Designing a nanobody against Nostoc linckia adenylate kinase

This site on adenylate kinase from Nostoc linckia poses a mixed chemical problem: acidic side chains, which are costly to strip of water, lie beside hydrophobic ones along a helix and the short tail that follows it. A binder must accommodate both. All structures and binding effects described here are computed, not measured.

Target sequence: MRIILLSDSNSIKNVQGKKLAEFYTTSYYDWQFLDDPAVVEAAKDILLKPSWIIDSFPRNLSQCRMITEFDFAIYLKLNQESGKLKEVLQYFQQQNRLTTLNASIETETLFGEILDAILPF

Starting nanobody: QVQLQESGGGLVQAGGSLRLSCAASGTTFSSLRFGWYRQAPGKERELVAGIKLNGNTFYADSVKSRFTISRDNAKNTVYLQMNSLKPEDTAVYYCAAIDVYDLEKEYWGQGTQVTVSS

Predicted complex (target, then binder):
Amino acid sequence: MRIILLSDSNSIKNVQGKKLAEFYTTSYYDWQFLDDPAVVEAAKDILLKPSWIIDSFPRNLSQCRMITEFDFAIYLKLNQESGKLKEVLQYFQQQNRLTTLNASIETETLFGEILDAILPF
Amino acid sequence: QVQLQESGGGLVQAGGSLRLSCAASGTTFSSLRFGWYRQAPGKERELVAGIKLNGNTFYADSVKSRFTISRDNAKNTVYLQMNSLKPEDTAVYYCAAIDVYDLEKEYWGQGTQVTVSS
């Protein structure tokens, strides 16, 4: 299970990322305090693992192209968007591989919607 | 425990419409994703339409644009609006639900017959 969490809110990603990691018995990587060279180096080894949940990567198109294998890119959308994620969101959306969820809802309800989005029909 | 009860089946002429209902009881409706399945004589059961917790839908190619799945969380009910019915749509239709928190909890209704005459 390889999940990319995207949101303008670090707190929402942190809460949901930890809940997902506990539910799927996998690791959550929050790289918000790494600069671009450091996050690229950290991601190289982690992206090769069979299971992960990542946060604060990718941040640009070059970093998107580093991710060769993933299962879900999940955008936790707030009412007002900063525009910082625009290129990253377009990259996954153009592949029809972006799942967008309304993040302005209760934490447990949002977690249930994330779990449901991961389930195939 | 969840119980699912289908209704709204029957006999209809080709080109007609039917609305199926699936009433759910006995659990938290909001944690269930739903699907409508159908099984024609001599065929395997197939997923026709599905609806997620957030209202996102799926349709089989054979029914796309003709069928609409919806859910009413206040009434604990799921619907299948079937328009422009064809004889090939003749089948027993089943409502099914899966709990997103526990995938081993799968629930099925008894089925309702839909017969489309030419």
């Amino acid at each position: 299970m390889r999940i990319i969490l995207l949101s303008d809110s670090n707190s929402i990603k942190n809460v949901q990322g930890k809940k997902l990691a506990e539910f799927y018995t996998t690791s959550y990587y929050d790289w918000q305090f790494l600069d671009d060279p450091a996050v690229v180096e950290a991601a190289k080894d982690i992206l090769l693992k069979p299971s992960w949940i990542i946060d604060s990567f990718p941040r640009n198109l070059s970093q998107c192209r580093m991710i060769t294998e993933f299962d879900f890119a999940i955008y936790l959308k707030l009412n007002q968007e900063s525009g910082k994620l625009k290129e990253v969101l377009q990259y996954f959306q153009q592949q029809n591989r972006l799942t967008t969820l309304n993040a302005s809802i209760e934490t447990e309800t949002l977690f249930g919607e994330i779990l449901d989005a991961i389930l195939p029909f | 425990q969840v119980q699912l009860q289908e209704s709204g089946g029957g006999l209809v002429q080709a080109g007609g419409s039917l609305r199926l209902s699936c009433a759910a009881s006995g659990t938290t409706f909001s944690s269930l994703r739903f699907g409508w399945y159908r099984q024609a004589p001599g065929k395997e059961r197939e997923l026709v339409a599905g609806i997620k917790l957030n209202g996102n839908t799926f349709y089989a190619d054979s029914v796309k644009s003709r069928f609409t799945i919806s859910r009413d969380n206040a009434k604990n009910t799921v619907y299948l609006q079937m328009n422009s019915l064809k004889p090939e749509d003749t089948a027993v239709y089943y409502c099914a639900a899966i709990d997103v928190y526990d995938l081993e909890k799968e629930y099925w209704g008894q089925g309702t017959q839909v017969t489309v005459s030419s």

Residues are numbered sequentially along each chain, without an antibody numbering scheme. Each variant is made from the best design so far and compared with it.

1. Q: In which direction does affinity move with Y101R, in the binder's CDR3? A: It is predicted to stay put. Tyr101 lies against target Phe111 and Leu115, whereas arginine forms a salt bridge with target Glu108 and a hydrogen bond to its backbone. Binder Val100 also gains contact with target Gly112. The gains may simply offset the lost hydrophobic packing, and the starting design is kept.

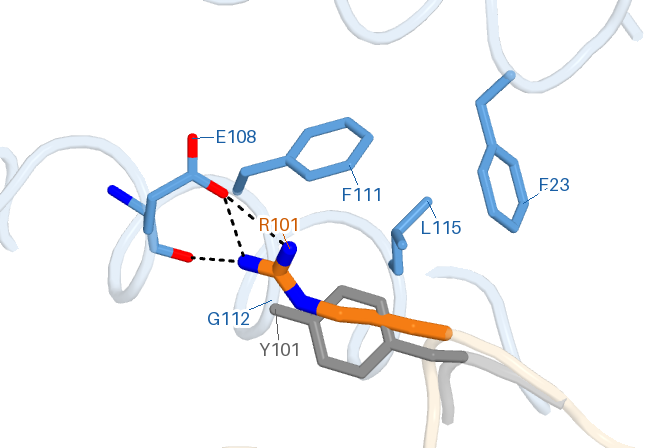
Y101R, with the old side chain gray, the new one orange, and target residues including Glu108, Phe111 and Leu115 blue. Each close-up shows one of several predicted models, with close polar atoms joined by dashes; the text counts only contacts that most of the models share.

2. Q: Is R33M, in CDR1, favourable or unfavourable for binding? A: Strongly unfavourable, as modelled. Arg33 forms a salt bridge with target Asp116, hydrogen-bonds to the target backbone at Asp116, Leu119 and Pro120, and rests against Leu119 and Phe121. Methionine offers neither charge nor hydrogen-bond donors, which may be why no reliable binding arrangement emerges. Arg33 stays.

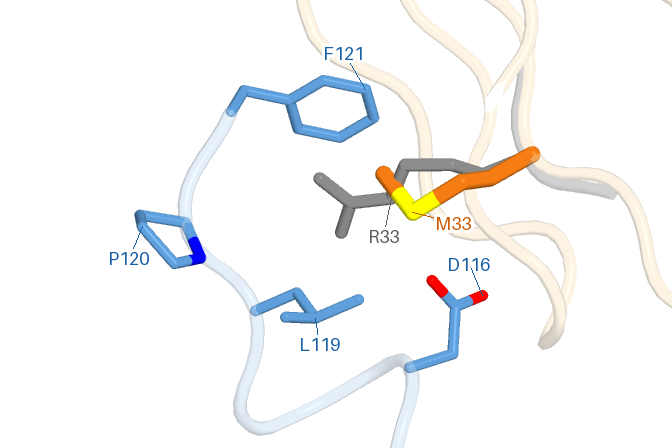
R33M overlaid on the earlier design's pose, beside target Asp116, Leu119, Pro120 and Phe121.

3. Q: For K105W, in CDR3, what is the direction of any change in binding? A: No appreciable change is predicted. Neither lysine nor tryptophan touches the target consistently, so the large ring presumably has nothing to grip. Lys105 is retained.

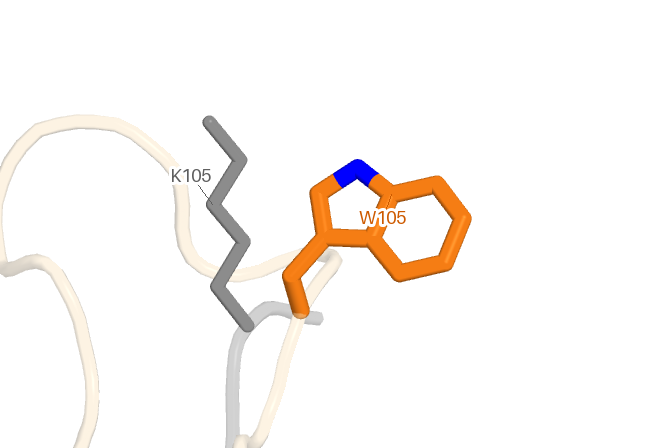
K105W, with no target residue near enough to be drawn.

4. Q: What is the consequence of K52Q, in CDR2, for target engagement? A: Stronger engagement is predicted. Both side chains sit against target Asp116 and Phe121, so the contacts do not explain the gain. K52Q is carried forward.

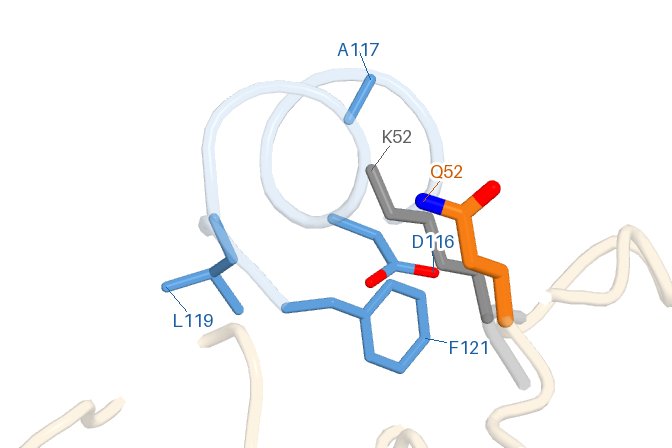
K52Q beside target Asp116, Ala117, Leu119 and Phe121.

5. Q: Is this binder improved by F58K, in CDR2? A: It appears not; predicted binding is about the same. Lysine preserves the contact that Phe58 makes with target Phe121, suggesting that an aromatic ring is optional here. Phe58 stays.

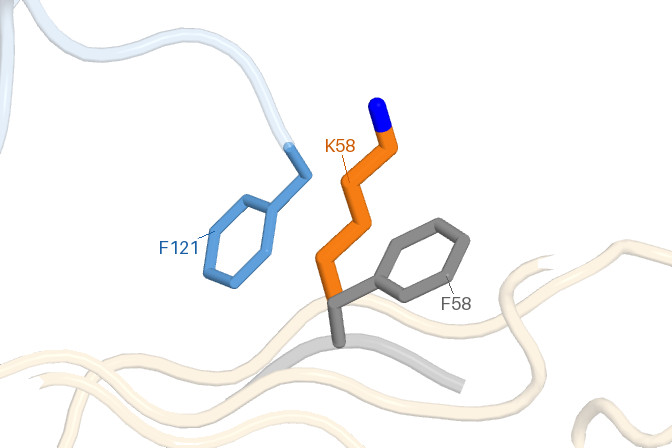
F58K beside target Phe121.

6. Q: Which way does affinity move with R33E, in CDR1? A: Sharply downward, by prediction, and the binder cannot be placed with confidence. Glutamate cannot donate arginine's hydrogen bonds to the target backbone, and it probably repels target Asp116, the former salt-bridge partner. The mutation is dropped.

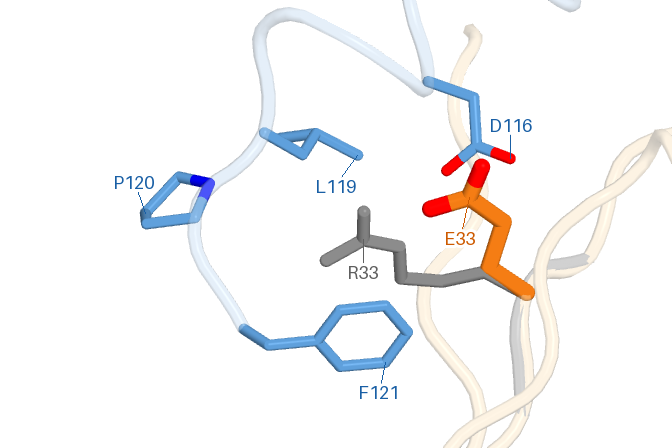
R33E overlaid on the earlier design's pose, near target Asp116, Leu119, Pro120 and Phe121.

7. Q: Are L53I in CDR2 and Y101F in CDR3, together, favourable or unfavourable for binding? A: Favourable, as computed. Ile53 keeps leucine's packing against target Gly112 and Asp116 and its main-chain hydrogen bond to Asp116, while also reaching target Glu113. In the K52Q design, Tyr101 hydrogen-bonds to the target backbone at Glu108 and Gly112; Phe101 gives up those bonds but still covers target Phe111, Gly112 and Leu115. This variant alone cannot apportion the credit. Both mutations join K52Q in the best design so far.

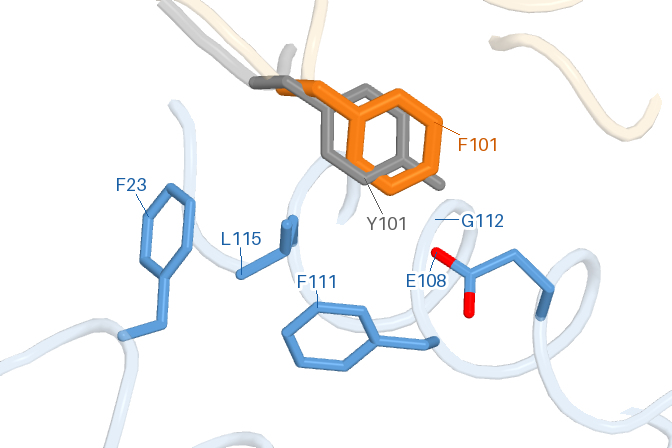
Y101F among target Phe23, Glu108, Phe111, Gly112 and Leu115.

8. Q: For R33Y in CDR1 with N54Y in CDR2, which way, if any, does binding change? A: Downward: predicted binding deteriorates greatly. Beforehand, Arg33 holds target Asp116 and the tail, and Asn54 touches target Glu113; afterwards, no dependable complex emerges. Losing arginine could suffice, judging by its earlier replacements, so the effect of Tyr54 is unknown. Neither mutation is kept.

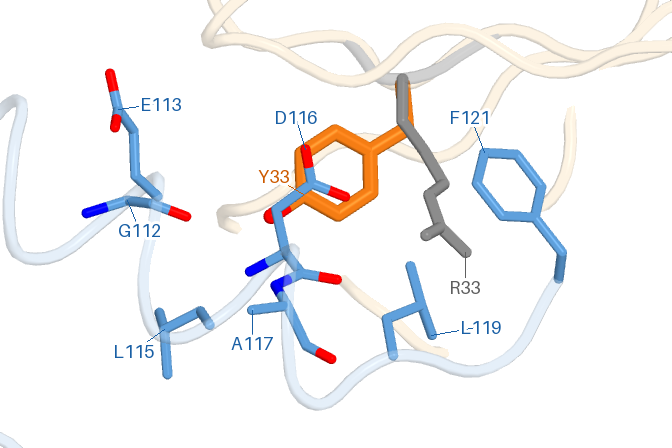
R33Y overlaid on the earlier design's pose, with target residues including Asp116, Leu119 and Phe121.

9. Q: What does V100P, in CDR3, do to target engagement? A: Weaker engagement is expected. Val100 touches target Gly112 and Asp116, while proline touches Leu115 and Asp116. Binder Ile53 also loses contact with target Gly112 and Glu113, suggesting that the rigid ring changes how neighbouring loops meet the helix. Val100 stays.

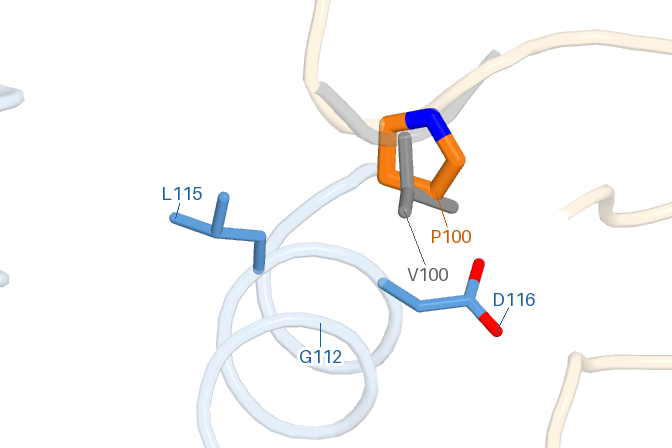
V100P beside target Gly112, Leu115 and Asp116.

10. Q: Is the binder improved by I53R, in CDR2? A: It appears not; modelled binding is much worse. Ile53 fits against target Gly112, Glu113 and Asp116, but the arginine variant has no well-defined placement. Despite the nearby acids, this close approach to the helix may suit a compact, nonpolar side chain better than a long, charged one. Ile53 is retained.

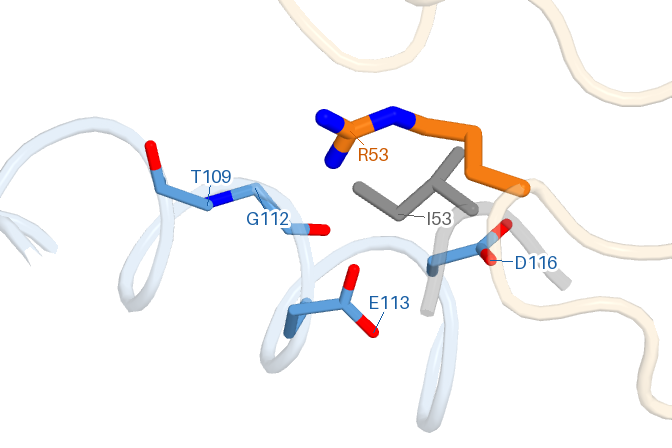
I53R beside target Thr109, Gly112, Glu113 and Asp116.

11. Q: Where does affinity move with Q52R, in CDR2? A: Essentially nowhere, by prediction. Arginine keeps glutamine's contacts with target Asp116 and Phe121, adding a salt bridge to Asp116 and hydrogen bonds to the target backbone at Asp116 and Leu119. The cost of burying another charge near binder Arg33 might cancel the benefit. Gln52 stays.

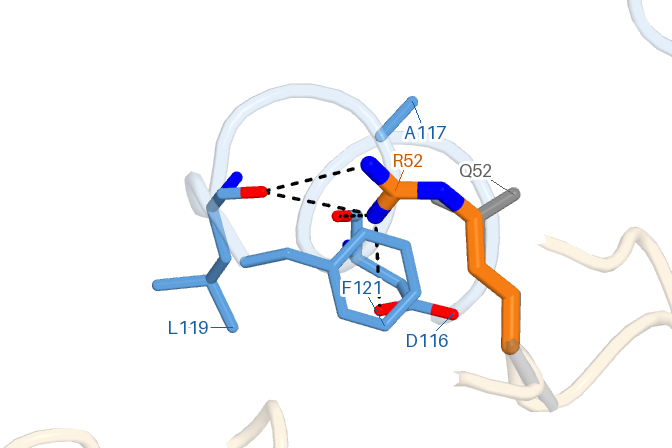
Q52R beside target Asp116, Ala117, Leu119 and Phe121.

12. Q: Is R33I, in CDR1, favourable or unfavourable? A: It is predicted to be highly unfavourable for binding, leaving the binder's position uncertain. Short, branched isoleucine cannot reproduce the salt bridge to target Asp116 or the hydrogen bonds to the tail, so hydrophobicity alone seems insufficient. Arg33 is kept.

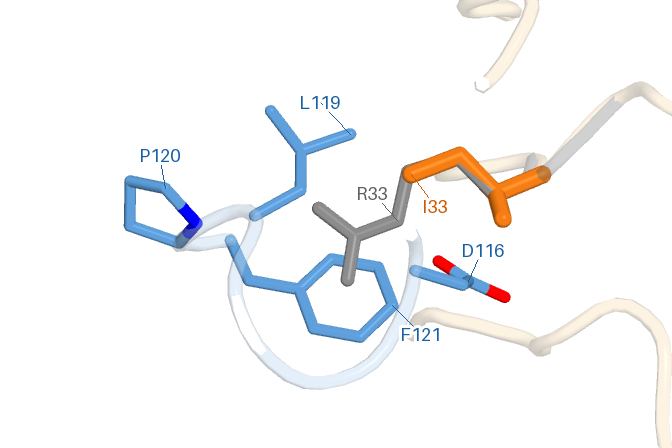
R33I overlaid on the earlier design's pose, beside target Asp116, Leu119, Pro120 and Phe121.

13. Q: For N54D in CDR2 with L103F in CDR3, what is the direction of any change? A: Downward: computed binding deteriorates severely, with no convincing bound arrangement. Asn54 normally touches target Glu113, and Leu103 touches target Leu119. Aspartate may repel Glu113, or phenylalanine may crowd Leu119, but the effects cannot be separated. Both mutations are dropped.

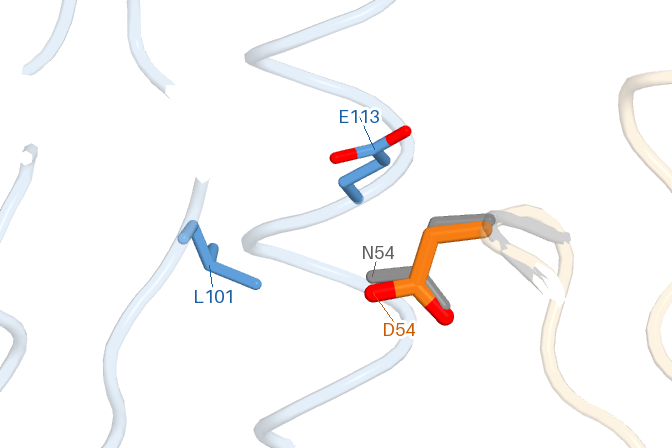
N54D with target Leu101 and Glu113.

14. Q: What is the consequence of F101Y, in CDR3, for engagement? A: Weaker engagement is predicted. Tyrosine retains the packing against target Phe111, Gly112 and Leu115 and restores hydrogen bonds to the target backbone at Glu108 and Gly112. Those bonds may not repay the cost of removing water from its hydroxyl. This reversal isolates a benefit of Phe101 when Ile53 is present, and Phe101 stays.

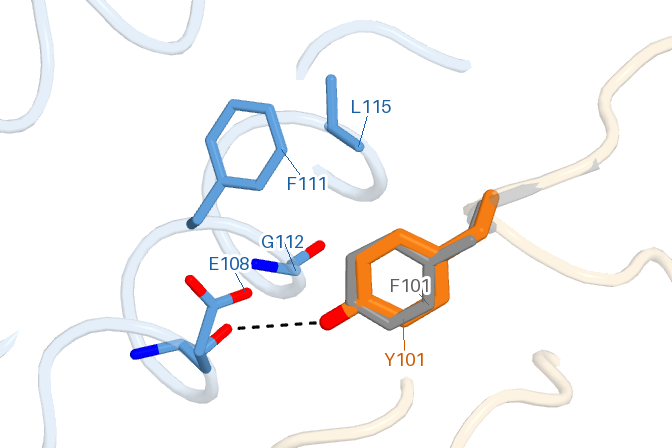
F101Y beside target Glu108, Phe111, Gly112 and Leu115.

15. Q: Is the binder improved by L103P, in CDR3? A: It appears so; predicted binding strengthens. Proline keeps leucine's contact with target Leu119 and also meets target Phe23. Meanwhile, binder Val100 gains contact with Leu119 as binder Ile98 loses it. Broader hydrophobic coverage or a stiffer loop could account for the gain. L103P is carried forward.

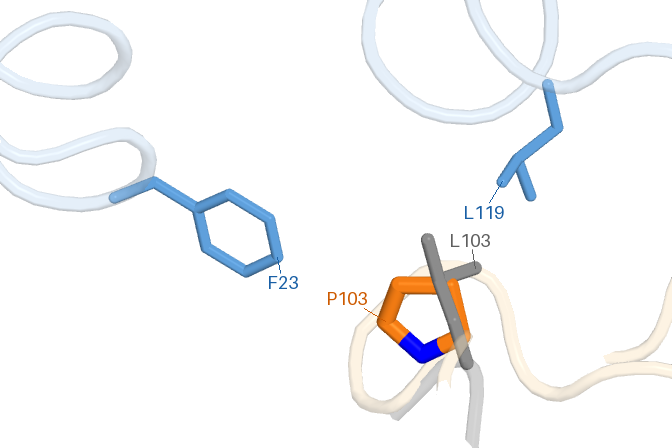
L103P beside target Phe23 and Leu119.

16. Q: In which direction does affinity move with R33N, in CDR1? A: Far downward, as modelled, with no trustworthy binding geometry. Asparagine can donate hydrogen bonds, but it lacks the charge to pair with target Asp116 and is probably too short to reach the target backbone at Leu119 and Pro120 as arginine does. Arg33 remains.

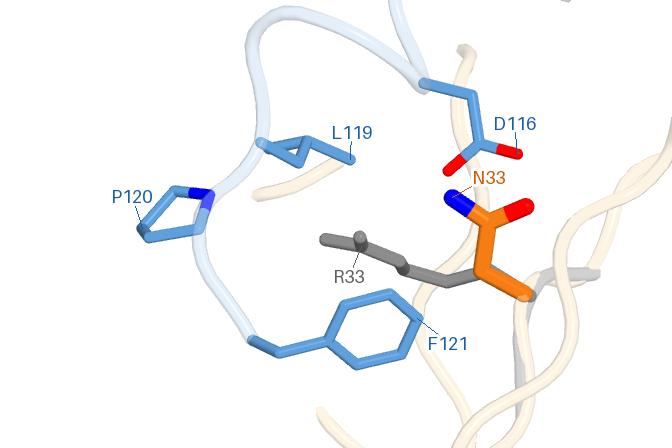
R33N overlaid on the earlier design's pose, near target Asp116, Leu119, Pro120 and Phe121.

The best design overall carries K52Q, L53I, Y101F and L103P. It is predicted to bind far better than the starting nanobody, with a confidently modelled interface.

Final sequence: QVQLQESGGGLVQAGGSLRLSCAASGTTFSSLRFGWYRQAPGKERELVAGIQINGNTFYADSVKSRFTISRDNAKNTVYLQMNSLKPEDTAVYYCAAIDVFDPEKEYWGQGTQVTVSS

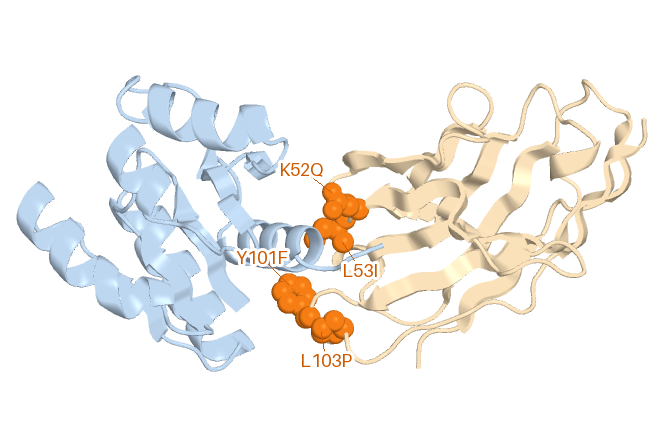
The final complex, with the target pale blue, the binder pale orange and side chains that differ from the start as orange spheres.

Above all, the predictions favour arginine at binder position 33, where it pairs with target Asp116 and hydrogen-bonds to the backbone of the tail. Around it they favour nonpolar side chains: compact Ile53 and Val100 against the target helix, Phe101 over target Phe111 and Leu115, and Pro103 against target Phe23 and Leu119. At binder position 52, glutamine is preferred to lysine, and arginine does about as well as glutamine. Binder Leu47 and Asn54 add contacts with target Phe121 and Glu113, respectively, although their preferences are unresolved. Binder positions 58 and 105 tolerate the mutations tried.

The predictions argue against replacing Arg33, against arginine at 53, proline at 100 or tyrosine at 101, and against combining Asp54 with Phe103. Although the site is acidic, the extra salt bridges from binder positions 52 and 101 bring no predicted gain, so with Arg33 in place, close nonpolar packing looks more useful than added charge.